# Designing a minibinder against tubulin-specific chaperone A

The target is tubulin-specific chaperone A from Cunninghamellaceae.

Target sequence: MAPNTKQQIAQMHEQLVHIAQKCSQTAHSNYSADDIRQLQNKLSHIDEKYQEKVLHAQQNSNVDPYEVPGEAQIANELSIVHDAITSMLQNVD

Starting binder sequence: HRPPTEKEILLIEIIYYYIELAIRLIKELGLGNEPIAERLREVVEEMAKEGLSADELMELLREANEIVNELYEIRRRRRQ

Predicted starting complex, target first:
């Protein structure tokens, strides 16, 4: 495994934890559509990095993209944050 | 017909983002001929209709999010 891949996974995890904290803080306020749009923009950036990482692993034939350590955790965390944003949209005026 | 509300604009943007993500996951996982791909195509067809209400958009968002979550789960299970 390339050393940069493990570091990149750790960075994505930290970013997702940060976004989840922002979702929790925002949900306890009188949030607006703009607040959700900002959260979604942050999430989409991480989704793009994650999908790009998977694509690069596929192109390198030596690496099964589904066997990268920490990848399953990142996918689970993405699902959780997507659910949070979807739930928050129900309460926007 | 009236312009969409801010909520409606945001819903449409997020639904299309979830559709794009689902398309990429379906291609990655080779699921183009599976029922989950048909569910996504149905969401896309519903999004093409005019005059969708916020409630209808919320239902489409829920379905699109559910599809994405199922795709991530399928991906996770392939590691077992």

All structures and binding outcomes here are computed predictions, and none comes from an experiment.

## Polar contacts along binder helices 1 and 3

Trial 1 applies p.Glu13Lys, p.Tyr72Phe and p.Arg75Lys to the starting design, and the variant is predicted to bind far worse. Originally, binder Glu13 on helix 1 forms a salt bridge with target Arg37, while on helix 3 Tyr72 hydrogen-bonds to target Asp47 and Arg75 pairs with target Glu71. The variant cannot be placed reliably. Charge repulsion at position 13 and the missing hydroxyl at 72 are plausible causes, but neither is isolated.

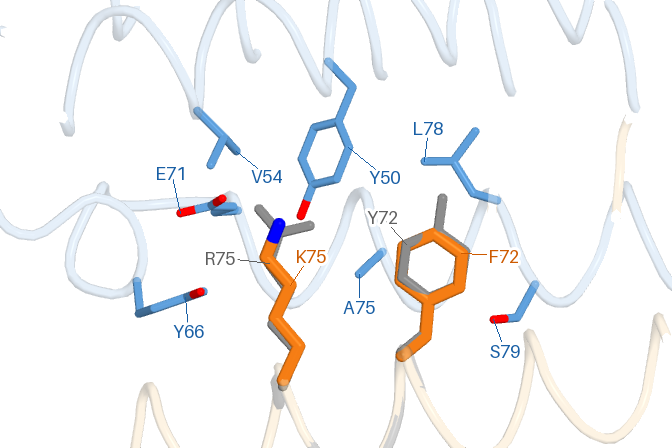
Swaps p.Tyr72Phe and p.Arg75Lys overlaid on the earlier pose, with old side chains gray, new ones orange and target residues, including Tyr50, Glu71 and Leu78, blue. Dashes in these pictures mark polar contacts in a single prediction; only those that persist from model to model count as bonds in the text.

Trial 2, p.Asn69Lys on helix 3, is inferior to the starting design by the score. Binder Asn69 hydrogen-bonds to target Ser79 and Asp83, whereas lysine makes a salt bridge with Asp83 and leaves Ser79. Binder Glu6 and Tyr72 also lose their packing against target Ala33 and Leu78, respectively. The new charge pair apparently fails to repay these losses.

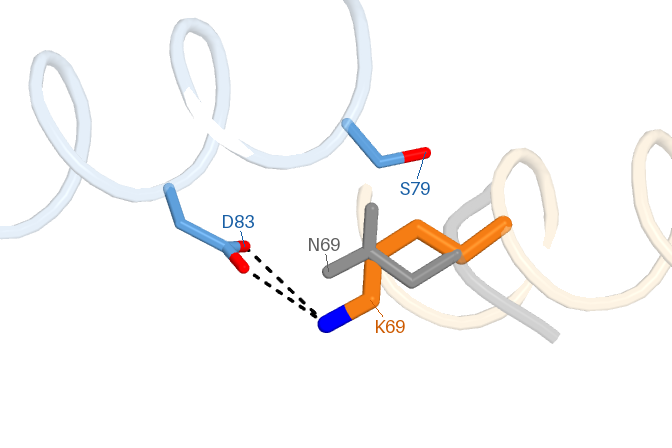
The p.Asn69Lys swap beside target Ser79 and Asp83.

Trial 3 combines p.Tyr17Thr, p.Glu28Ile and p.Asn69Leu, and predicted binding is much worse. In the starting design, binder Tyr17 hydrogen-bonds to target Asp47, Glu28 to target Tyr66, and Asn69 to target Ser79 and Asp83. Shorter or nonpolar replacements would probably forfeit these bonds, although no dependable pose emerges to confirm this.

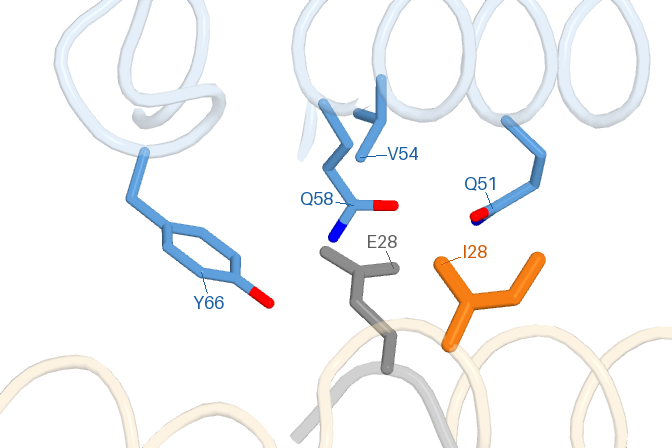
The p.Glu28Ile swap superimposed on the earlier pose, near target Val54, Gln58 and Tyr66.

With p.Met58Leu and p.Tyr72Trp, trial 4 is predicted to bind worse. On helix 3, binder Met58 originally rests against target Leu89 and Gln90, and Tyr72 sits among target Tyr50, Ala75 and Leu78. A bulkier indole may fit poorly there or miss the bond to target Asp47, but the variant's placement is uncertain and either swap could be responsible.

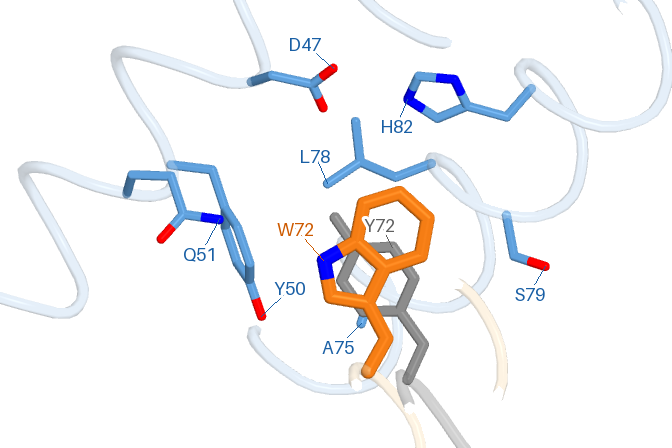
The p.Tyr72Trp swap among target Asp47, Tyr50, Ala75 and Leu78.

Trial 5 makes the single swap p.Glu6Ala, which is far inferior by the score. Near the start of helix 1, binder Glu6 touches target Ala33 and forms a salt bridge with Arg37. Alanine cannot supply that charge, and the variant has no trustworthy pose, suggesting that the pairing helps anchor the starting design.

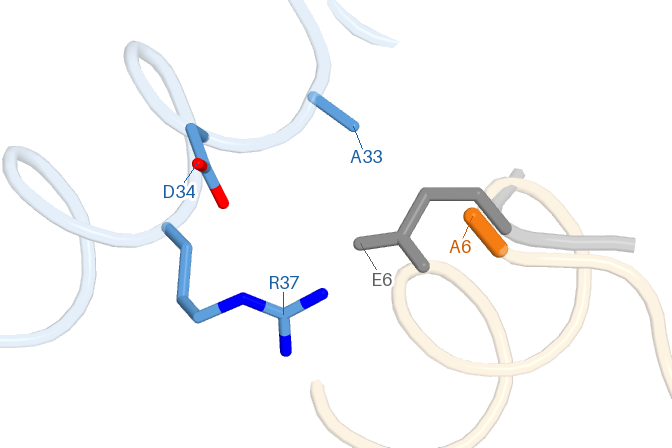
The p.Glu6Ala swap overlaid on the earlier pose, beside target Ala33, Asp34 and Arg37.

## The C-terminal part of helix 3 and neighbouring helix 1

Trial 6 introduces p.Glu28Met, p.Tyr72Arg and p.Arg76Ile, and the result is predicted to bind far better than the starting design. Binder position 28 trades its hydrogen bond to target Tyr66 for packing against Val54 and Gln58, plus a backbone hydrogen bond to Gln58. Binder Arg72 turns the hydrogen bond with target Asp47 into a salt bridge while still lying against Ala75 and Leu78. Binder Ile76 contacts target Glu71 as well as Ala72. Added packing and charge pairing may both contribute, and all three swaps carry forward as the best design so far.

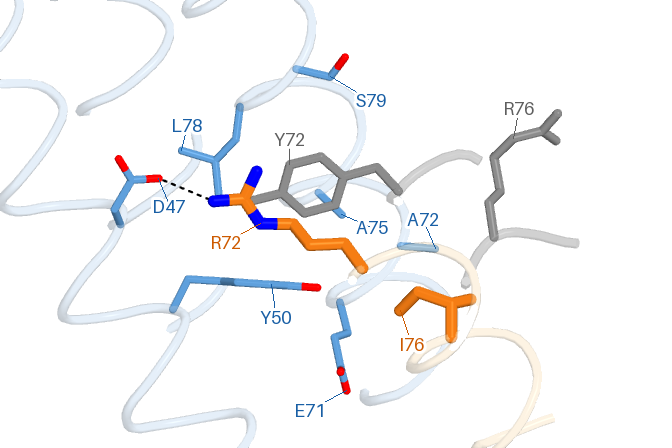
Swaps p.Tyr72Arg and p.Arg76Ile with target Asp47, Glu71, Ala72 and Leu78.

In trial 7, p.Glu6Thr, p.Asn65Ser and p.Arg79Tyr make that design much inferior by the score. Binder Glu6 by now only grazes target Ala33 and Arg37, and threonine grazes Ala33 alone. Binder Ser65 touches target His82 instead of bonding to Asp83. Binder Tyr79 gives up salt bridges with target Glu67 and Glu71 for contacts with Gln58 and Tyr66. Binder Leu11 also leaves target Leu89, so the decline has several possible sources.

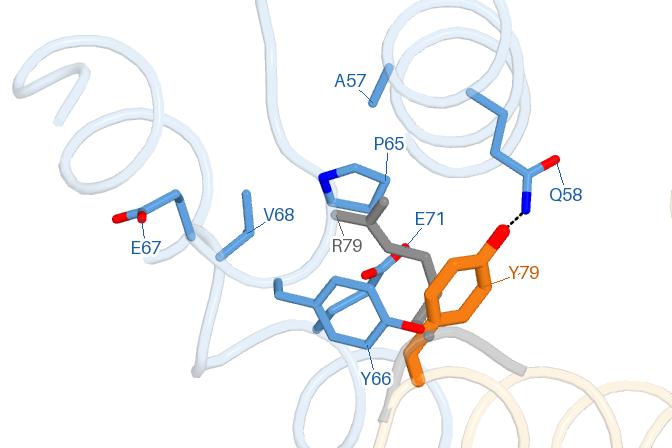
The p.Arg79Tyr swap near target Gln58, Tyr66, Glu67 and Glu71.

Trial 8 pairs p.Asn65Trp with p.Arg79Ala and is predicted to bind better. Binder Trp65 replaces a hydrogen bond to target Asp83 with packing across Leu78, Ser79 and His82. Binder Ala79 merely brushes target Val68, so the arginine's salt bridges appear dispensable in this combination. Elsewhere, binder Tyr17 moves its hydrogen bond from target Asp47 to Glu48. The broad indole surface is a plausible benefit, though it is not tested alone, and both swaps are kept.

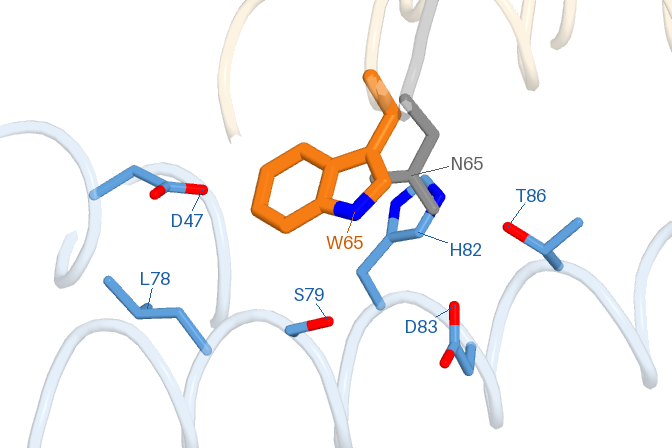
The p.Asn65Trp swap beside target Leu78, Ser79, His82 and Asp83.

## Around target Asp47, Glu48 and Gln51

Trial 9, comprising p.Ile9Arg, p.Glu13Asp and p.Leu25His, is about level with the best design so far by the score. Binder position 9 remains marginal to target Arg37, and Asp13 preserves the salt bridge with it. Binder His25 hydrogen-bonds to target Gln51, where leucine supplies packing. These helix 1 changes seem to preserve or trade contacts evenly, and none is adopted.

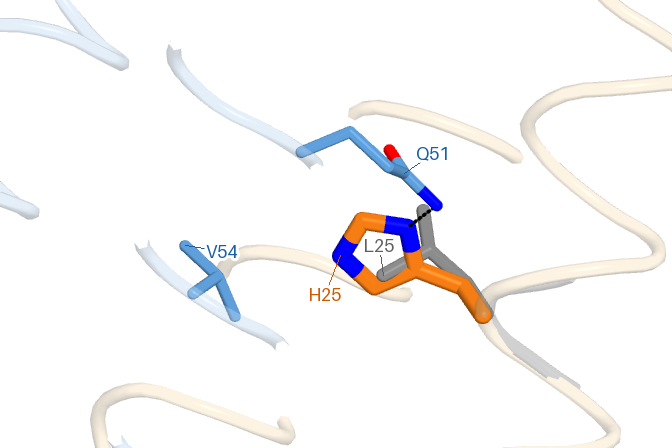
The p.Leu25His swap next to target Gln51 and Val54.

The lone swap in trial 10, p.Arg72Leu, gives a design predicted to bind far worse. Leucine still touches target Tyr50 but cannot form the salt bridge with Asp47. The binder shifts, and its Tyr17 loses hydrogen bonds to target Ser44 and Glu48. Position 72 therefore seems to need a polar group that reaches target Asp47, as tyrosine and arginine both provide.

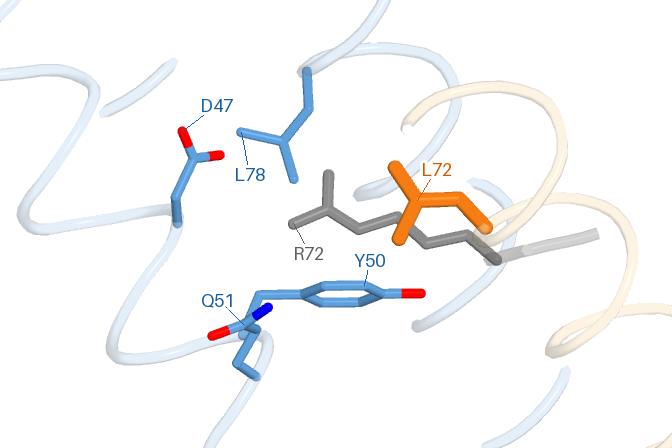
The p.Arg72Leu swap among target Asp47, Tyr50, Gln51 and Leu78.

Trial 11 tests p.Arg24Tyr, which proves inferior by the score. Binder Arg24 on helix 1 forms a salt bridge with target Glu48, whereas tyrosine leans on Leu55. Binder Tyr17 also lets go of target Glu48 and the Ser44 backbone, returning to Asp47. A positive charge appears to suit this acidic patch better than another aromatic ring.

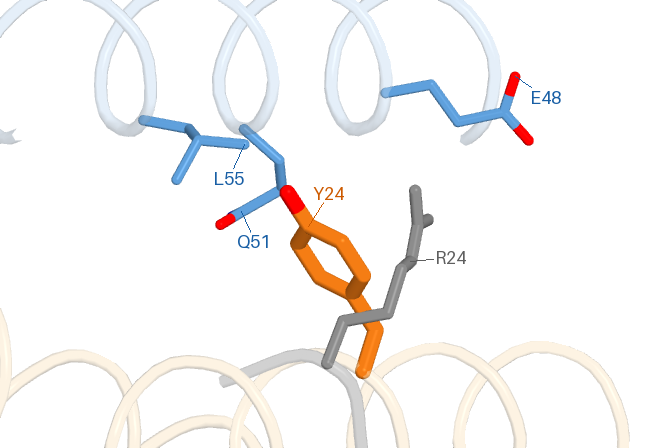
The p.Arg24Tyr swap with target Glu48, Gln51 and Leu55.

## The target's Ser79 to Gln90 stretch and the interface edges

Trial 12 applies p.Asn69Lys to the best design so far, and this time it is predicted to bind better. Here binder Asn69 has only a glancing contact with target Ser79, while lysine packs against Ser79 and forms a salt bridge with Asp83. Binder Trp65 gains a hydrogen bond to target Asp83 but leaves Leu78, and binder Leu61 and Arg62 reach target Thr86. Unlike in trial 2, the asparagine has no hydrogen bonds to the target to surrender, which may explain the reversal. The swap is retained.

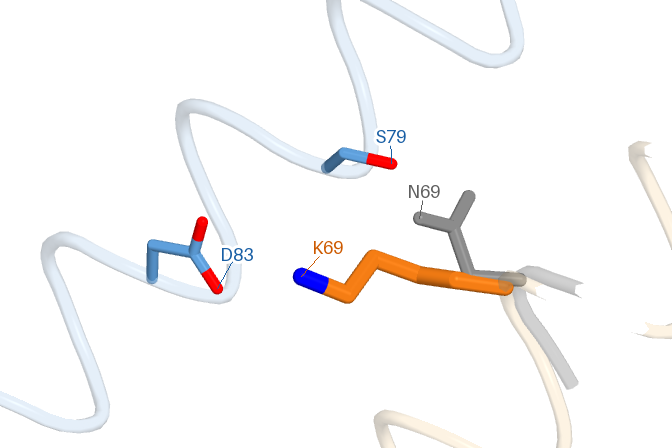
The p.Asn69Lys swap with target Ser79 and Asp83.

After p.Met28Asp and p.Arg62Ala in trial 13, predicted binding is far worse. Binder Asp28 keeps contact with target Leu55 but loses Val54 and Gln58, and binder Ala62 lacks the arginine's contacts with target Thr86 and Gln90. The salt bridge from binder Lys69 to target Asp83 also disappears. A short carboxylate probably suits the largely nonpolar patch poorly, although the truncation at 62 could matter as much.

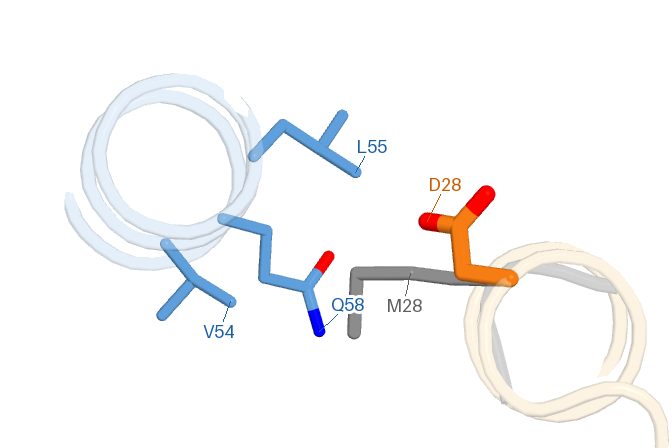
The p.Met28Asp swap facing target Val54, Leu55 and Gln58.

Trial 14 brings together p.Leu25Glu, p.Asn33Leu and p.Ile76Arg and is inferior by the score. Binder Glu25 hydrogen-bonds to target Gln51 in place of packing, and loop position 33 has no stable target contact in either form. Binder Arg76 only skims target Ala72, whereas isoleucine sits against both Glu71 and Ala72. Reduced packing may contribute, as may an extra negative charge near target Asp47 and Glu48, where binder Tyr17 loses contacts.

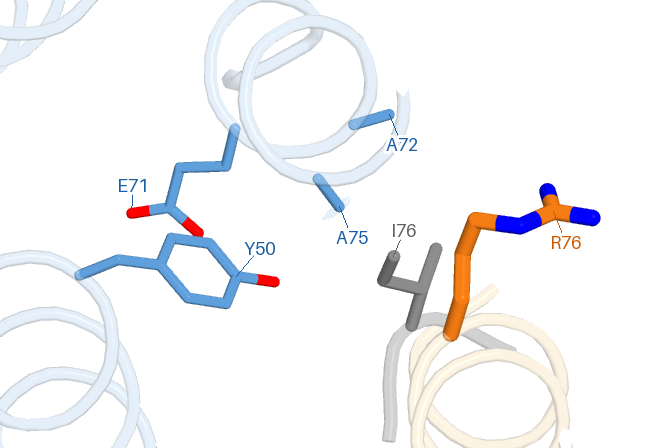
The p.Ile76Arg swap near target Tyr50, Glu71, Ala72 and Ala75.

Trial 15, with p.Leu10Trp and p.Glu13Asp, is predicted to bind much worse. Binder Trp10 retains the leucine's contacts with target Ile36, Arg37 and Leu89 but loses Ala33, and binder Asp13 fails to hold the salt bridge with target Arg37. Because aspartate keeps that bridge in trial 9, the bulky tryptophan is the likelier cause, although the surrounding sequences differ.

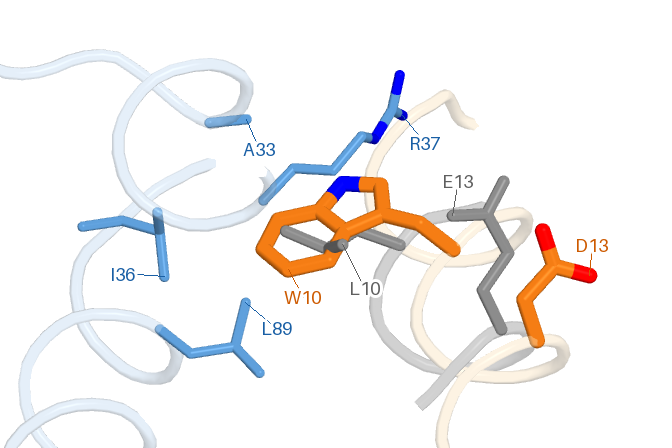
Swaps p.Leu10Trp and p.Glu13Asp beside target Ala33, Ile36, Arg37 and Leu89.

In trial 16, p.Leu11Ile, p.Asn33Leu and p.Trp65Tyr leave predicted binding essentially unchanged. Binder Ile11 still meets target Leu89, and position 33 again makes no lasting contact. Binder Tyr65 covers target Ser79 and His82 as tryptophan does, hydrogen-bonding to the Ser79 backbone instead of Asp83. Either aromatic residue seems to serve, and the swaps are not carried forward.

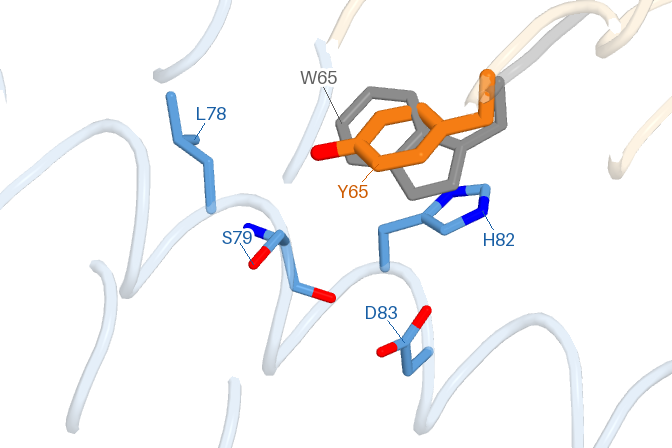
The p.Trp65Tyr swap alongside target Leu78, Ser79, His82 and Asp83.

## The interface as a whole

The best design overall comes from trial 12 and carries p.Glu28Met, p.Asn65Trp, p.Asn69Lys, p.Tyr72Arg, p.Arg76Ile and p.Arg79Ala. It is predicted to bind far better than the starting design, and its interface is modelled with confidence.

Final binder sequence: HRPPTEKEILLIEIIYYYIELAIRLIKMLGLGNEPIAERLREVVEEMAKEGLSADELMELLREAWEIVKELREIRIRRAQ

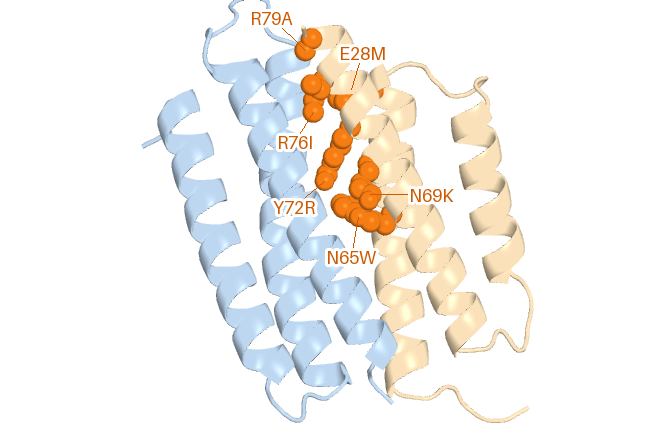
The whole final complex, with the target pale blue, the binder pale orange and side chains that differ from the start as orange spheres.

The predictions favor a binder whose helices 1 and 3 complement the target's charges. Single swaps give the clearest support to binder Arg72 opposite target Asp47, Arg24 opposite target Glu48, and Lys69 opposite target Asp83, although that lysine helps only in the later sequence context. Near target Arg37, acidic binder residues are preferred: Glu6 matters in the starting design, and position 13 supplies a salt bridge in the final one.

Between these charges, the predictions favor close packing, with evidence mostly from combined swaps. Suitable binder residues are leucine at 10 against target Ala33, Ile36 and Leu89, methionine at 28 against target Val54 and Leu55, an aromatic ring at 65 over target Ser79 and His82, and isoleucine at 76 beside target Ala72. Binder Tyr17 and Arg62 combine packing with hydrogen bonds, while position 79 can be small.

The predictions disfavor replacing binder Arg72 with leucine or Arg24 with tyrosine, and removing the acid at 6. Less certainly, they argue against a positive charge at 13, a bulky ring at 10, a short acid at 28 and truncation at 62.